The target was a DUF2769 domain-containing protein from Methanosarcinales.

Target sequence: MPVEDTKDNLNICMDYCGTCPSLPFPTNPMLFCARGSSPEKIEKKGCKCPTCPVHEKHKLKGFYFCDSGKAP

Starting nanobody, numbered sequentially along the chain: QVQLQESGGGLVQAGGSLRLSCAASGTIDDTSLMGWYRQAPGKEREFVATITYRGVTRYADSVKGRFTISRDNAKNTVYLQMNSLKPEDTAVYYCAVYQVGVGPHYRNYFYWGQGTQVTVSS

Structure prediction before any mutation:
Amino acid sequence: MPVEDTKDNLNICMDYCGTCPSLPFPTNPMLFCARGSSPEKIEKKGCKCPTCPVHEKHKLKGFYFCDSGKAP
Amino acid sequence: QVQLQESGGGLVQAGGSLRLSCAASGTIDDTSLMGWYRQAPGKEREFVATITYRGVTRYADSVKGRFTISRDNAKNTVYLQMNSLKPEDTAVYYCAVYQVGVGPHYRNYFYWGQGTQVTVSS
Repeated sequence: MPVEDTKDNLNICMDYCGTCPSLPFPTNPMLFCARGSSPEKIEKKGCKCPTCPVHEKHKLKGFYFCDSGKAP
Repeated sequence: QVQLQESGGGLVQAGGSLRLSCAASGTIDDTSLMGWYRQAPGKEREFVATITYRGVTRYADSVKGRFTISRDNAKNTVYLQMNSLKPEDTAVYYCAVYQVGVGPHYRNYFYWGQGTQVTVSS
């Protein structure tokens, strides 16, 4: 099931991707698994997806949606 | 639409402490990050600390254990308590806010303060 672009999911995203070690400077669009990848190059230094409630709820596969784009 | 004003900088001896404050004018939603960045002469601006609306924090490795970020959402104010200061902490410290929008036509906003000087003498 696709991740919905809702305020609830965005609030969760702010606490996880917003504090992600790979994103020291926040980048557009946030809520990457619903909105798409970052236009900025991502240096992968770890990912919070394994502990993210949105990731778990939707049983997403993969990490680094900030790099790869929307989750299927 | 959001203006940021830092205060609390100054001159302090190594080992000392300072507390920075940054007050935001205007409306900040719960889909926001507040944070601190710094820039020393001749260097690029670097990440120091960030805090989410709900209080989740992240620190640069160089300040972890010495600096504490906190935020008062009622006052739209973020603080940086800096302890055990070292000469290498000397920099202009900038407050930043990243506000992320909602809805099909969302817009995201990034705001910077004017900076406050922190100088740590040996």

All structures and outcomes here were computed, and none was confirmed by experiment.

The first mutant combined R to I at position 58 (CDR2) with F to Y at position 110 (CDR3), and predicted binding was stronger. I58 still lay against target T19 and P21, though without arginine's C20 contact or its hydrogen bond to the P21 backbone. Y110 stayed on target P26 and added a hydrogen bond to its backbone, which phenylalanine's ring cannot make. Either substitution could have helped, and both entered the baseline.

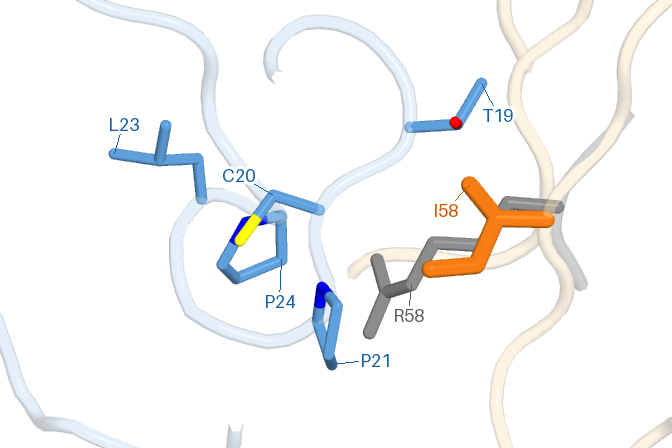
R to I at position 58 near target T19, C20 and P21, with the old side chain gray, the new one orange and target residues blue. The close-ups each come from a single predicted structure, whose polar contacts are dashed; the description keeps to bonds found in a majority of the models.

With L to I at position 33 (CDR1) and N to R at position 108 (CDR3), predicted binding was much weaker. L33 had rested on target M14, G18 and P26, while N108 had hydrogen-bonded to target N28 and the P29 backbone. The mutant could not be placed reliably, leaving the cause unclear.

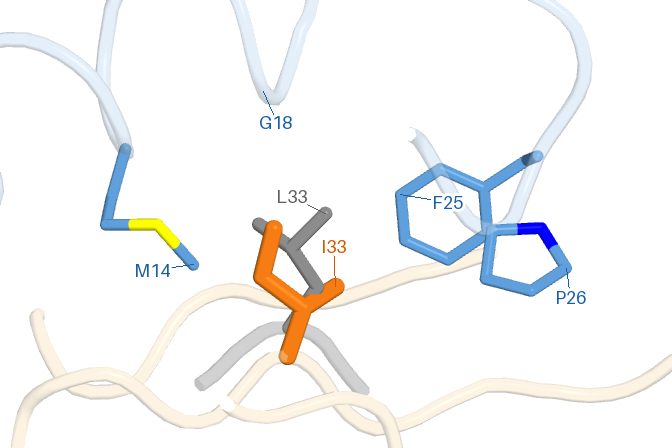
L to I at position 33 near target M14, G18 and P26.

Pairing T to R at position 50 with I to W at position 58, both in CDR2, was predicted to be very harmful. R50 reached target L23 and the G18 backbone, and W58 still covered T19 and P21. However, framework residues Y37 and F47 lost target P24, and binder D29 lost its salt bridge to K7. The added bulk may have displaced the nanobody.

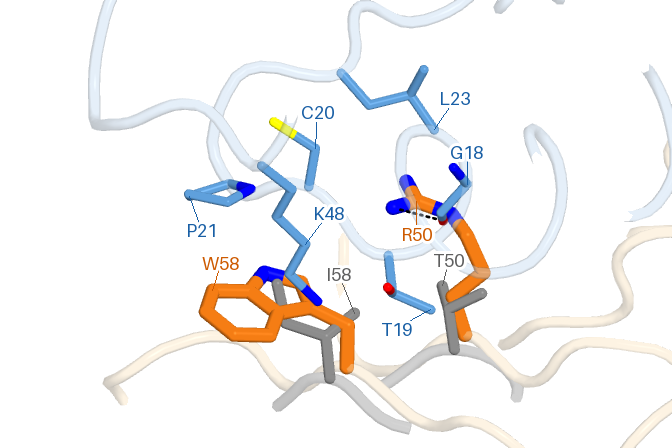
T to R at position 50 and I to W at position 58 near target G18, T19, P21 and L23.

V to W at position 100 (CDR3) made predicted binding much weaker. Valine had sat against the hydrophobic target residues L10, M14 and M30. No dependable complex emerged with tryptophan, which was probably too large for that spot.

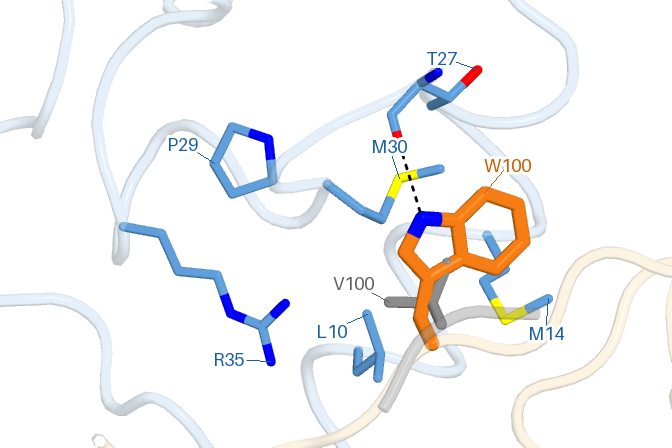
V to W at position 100 near target L10, M14 and M30.

Next came D to Y at position 29 (CDR1) with Y to E at position 106 (CDR3), and predicted binding fell sharply. D29 had formed a salt bridge with target K7, and Y106 had leaned on target P29 and R35. Neither replacement held a consistent contact, even though glutamate might have paired with R35.

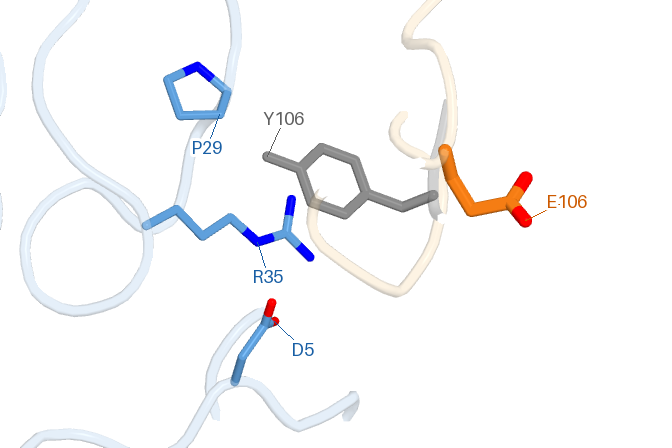
Y to E at position 106 near target P29 and R35.

T to S at position 52 (CDR2), together with I back to R at position 58, was predicted to be harmless but no improvement. Serine preserved the hydrogen bond to target D15, and arginine lay along T19, C20 and P21. The baseline kept T52 and I58.

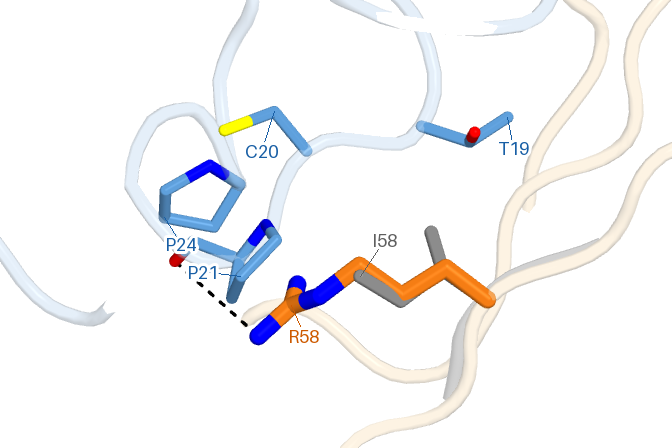
I to R at position 58 near target T19, C20 and P21.

Predicted binding was far weaker with T to V at position 31 and S to I at position 32, both in CDR1. V31 kept threonine's contact with target L10 and added K7, while I32 only grazed M14, as serine had. These contacts did not explain the loss.

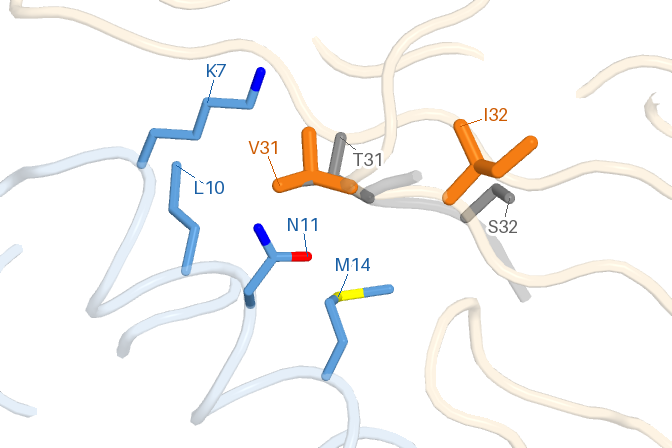
T to V at position 31 and S to I at position 32 near target K7, L10 and M14.

T to S at position 31 plus Y to L at position 98 (CDR3) was predicted to be very harmful. S31 gained hydrogen bonds to target K7 and N11. But Y98 had covered target P26, T27 and M30 and hydrogen-bonded to T27 and N28, whereas leucine touched only P26. The framework also lost its hold on target P24.

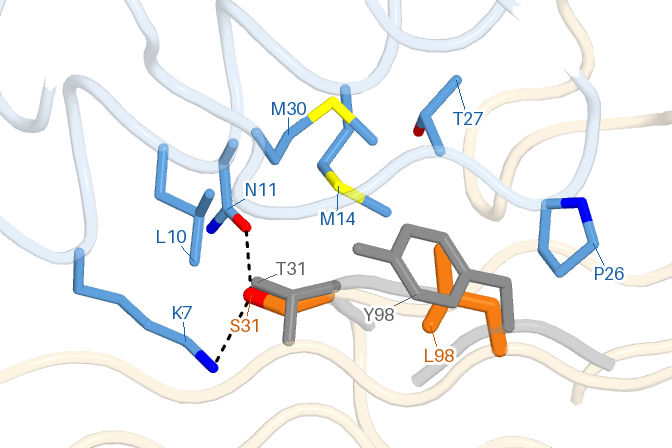
Y to L at position 98 and T to S at position 31 near target K7, N11, P26, T27 and M30.

Combining Y to L at position 98 with Y to Q at position 106 left predicted binding much weaker. This removed aromatic rings that had rested on the target's P26 to M30 loop, and the model found no trustworthy arrangement from which to read new contacts.

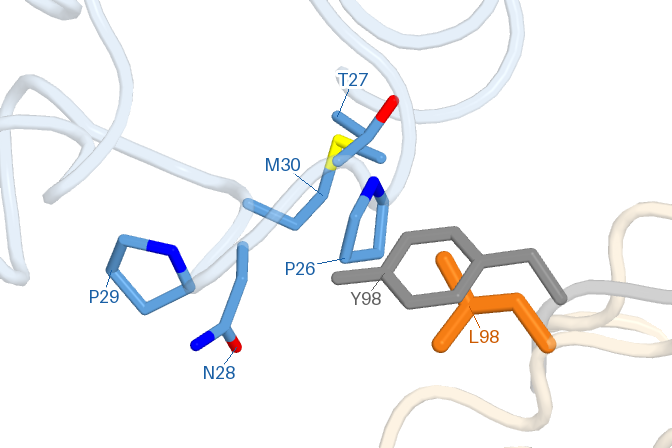
Y to L at position 98 near target P26, T27, N28 and M30.

For T to G at position 31 with I to R at position 58, predicted binding was weaker. Glycine, having no side chain, gave up the contact with target L10, and binder L33 lost G18. R58 recovered its hydrogen bond to the target's P21 backbone, evidently without making up the difference.

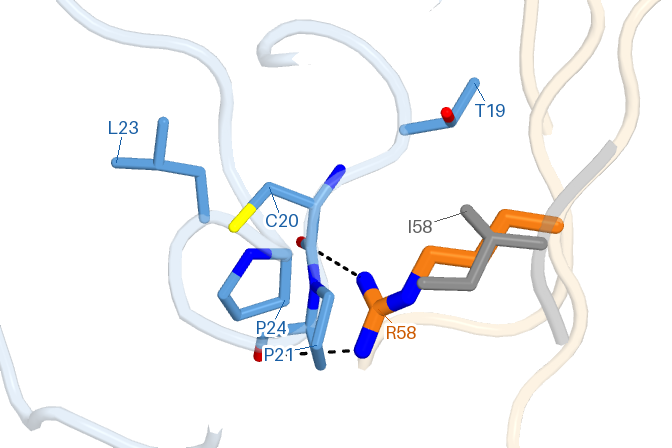
I to R at position 58 near target T19, C20 and P21.

On its own, T to S at position 52 was predicted to be helpful, and it joined the baseline. Serine kept the hydrogen bond to target D15, while binder I58 gained C20 and T31 gained K7. Dropping a methyl group may have let the loops settle closer. Since this substitution had brought no gain alongside R58, isoleucine appeared to be the better residue there.

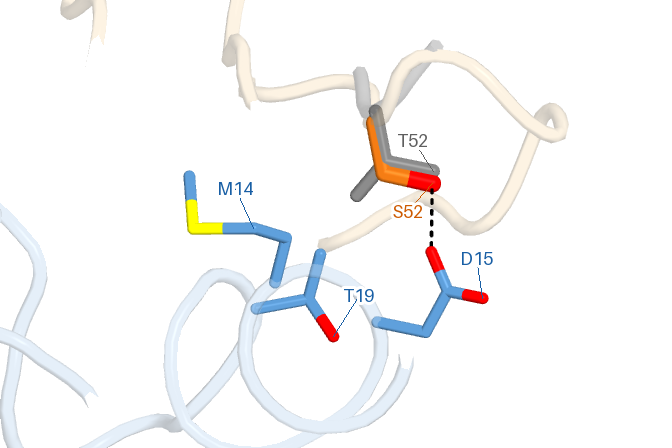
T to S at position 52 near target M14, D15 and T19.

Y to A at position 106 weakened predicted binding. Alanine made no lasting contact, presumably being too short to reach target P29 and R35 as the ring had.

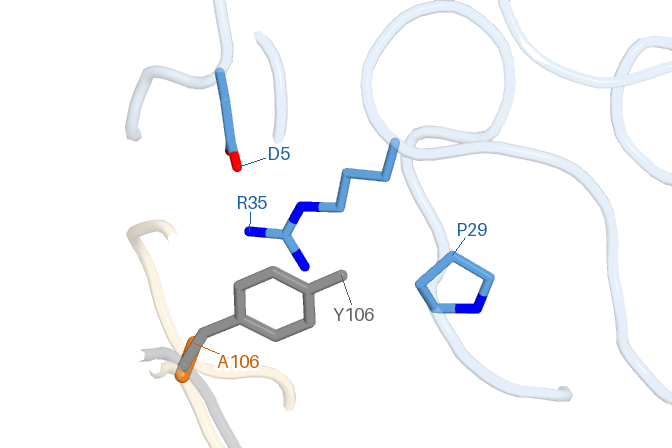
Y to A at position 106 near target P29 and R35.

Y to L at position 98, now alone, was predicted to be very harmful. Leucine touched only target T27 and could not replace tyrosine's side-chain hydrogen bonding. Binder L33 lost P26, Y110 lost its hydrogen bond there, and D29 lost K7, suggesting that Y98 helped seat the wider interface. This substitution could account for much of the loss in the earlier mutants that carried it.

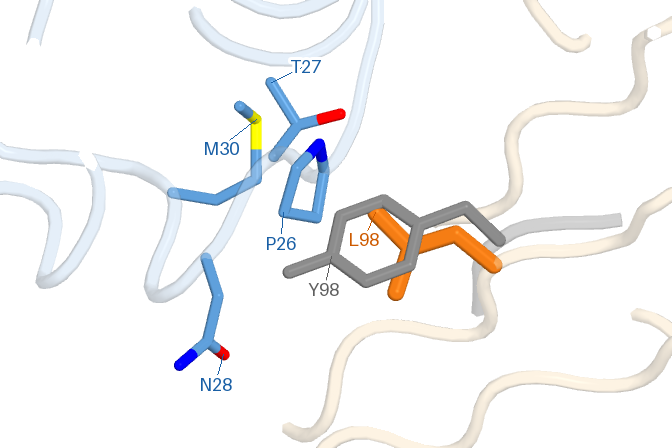
Y to L at position 98 near target P26, T27, N28 and M30.

R to Y at position 54 with T to S at position 57, both in CDR2, gave weaker predicted binding. R54 had formed a salt bridge with target D15 and a hydrogen bond to the N11 backbone, while uncharged tyrosine merely rested against D15. T57 had only brushed target T19, and S57 made no regular contact, so the lost charge seemed the likelier cause.

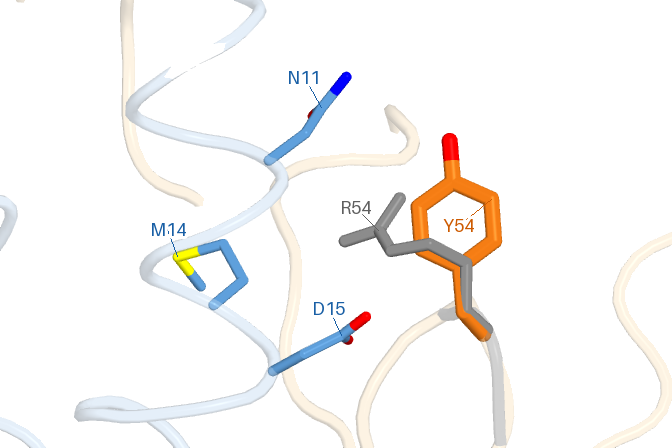
R to Y at position 54 near target N11 and D15.

A mutant with T to V at position 50 and Y to F at position 106 was predicted to bind more weakly. V50 met target F25, whereas threonine had only skimmed G18 and P24. F106 retained P29 and R35, so the contacts offered no clear explanation.

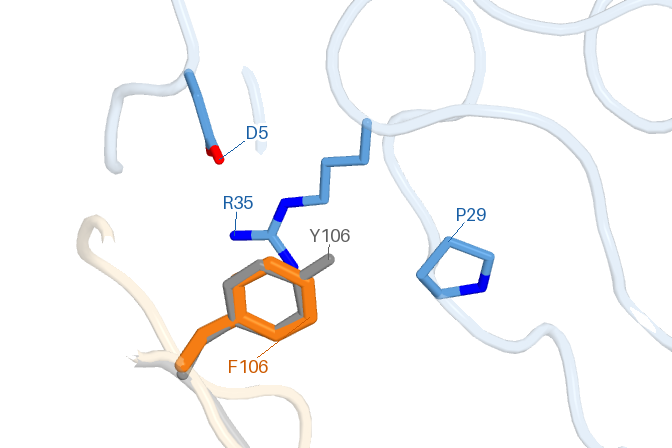
Y to F at position 106 near target P29 and R35.

Y to F at position 106 by itself left predicted binding essentially unchanged, and the baseline kept tyrosine. Phenylalanine still lay on target P29 and R35, suggesting that the ring mattered and the hydroxyl did not. That pointed to V50 as the source of the previous mutant's loss.

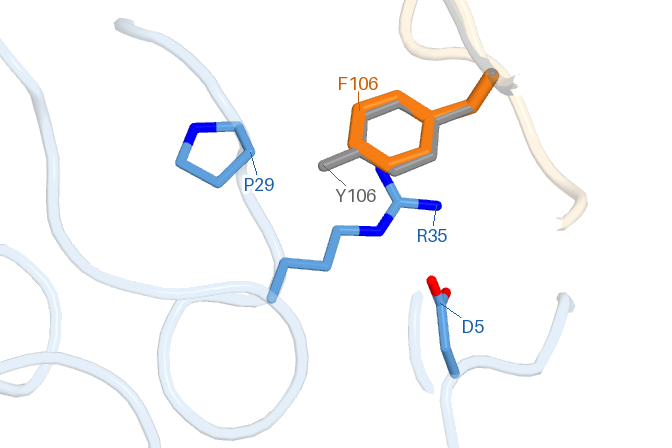
Y to F at position 106 near target P29 and R35.

The best design carried T to S at position 52, R to I at position 58 and F to Y at position 110. Its predicted binding was much stronger than that of the starting nanobody, with moderate confidence in the modelled interface.

Final sequence: QVQLQESGGGLVQAGGSLRLSCAASGTIDDTSLMGWYRQAPGKEREFVATISYRGVTIYADSVKGRFTISRDNAKNTVYLQMNSLKPEDTAVYYCAVYQVGVGPHYRNYYYWGQGTQVTVSS

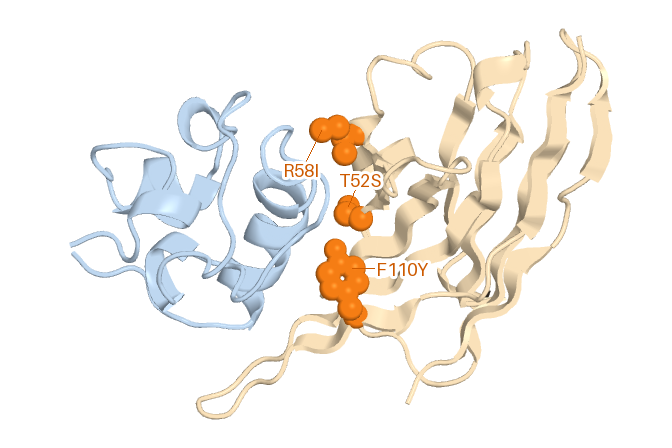
The final complex, with the target pale blue, the binder pale orange and side chains that differ from the start as orange spheres.

Overall, the predictions favored a binder that gripped the target's P24 to M30 loop with aromatic residues. Tyrosine at position 98 supplied both packing and hydrogen bonds, and position 106 preferred a ring, either Y or F, against target P29 and R35. Y110 on target P26 belonged to an improved mutant but was never tested alone. Position 100 suited a compact hydrophobic side chain facing target L10, M14 and M30.

In CDR2, the predictions favored a small hydroxyl at position 52 and probably a positive charge at position 54, both facing target D15, with isoleucine at position 58 along T19 to P21. Acidic D29 and D30 paired with target K7, though their individual value was not established. The clearest substitutions to avoid were leucine at 98, tryptophan at 100, alanine at 106 and, by inference, valine at 50. Adding bulk at 50 and 58 together, or making 31 and 32 both hydrophobic, was also predicted to be very harmful.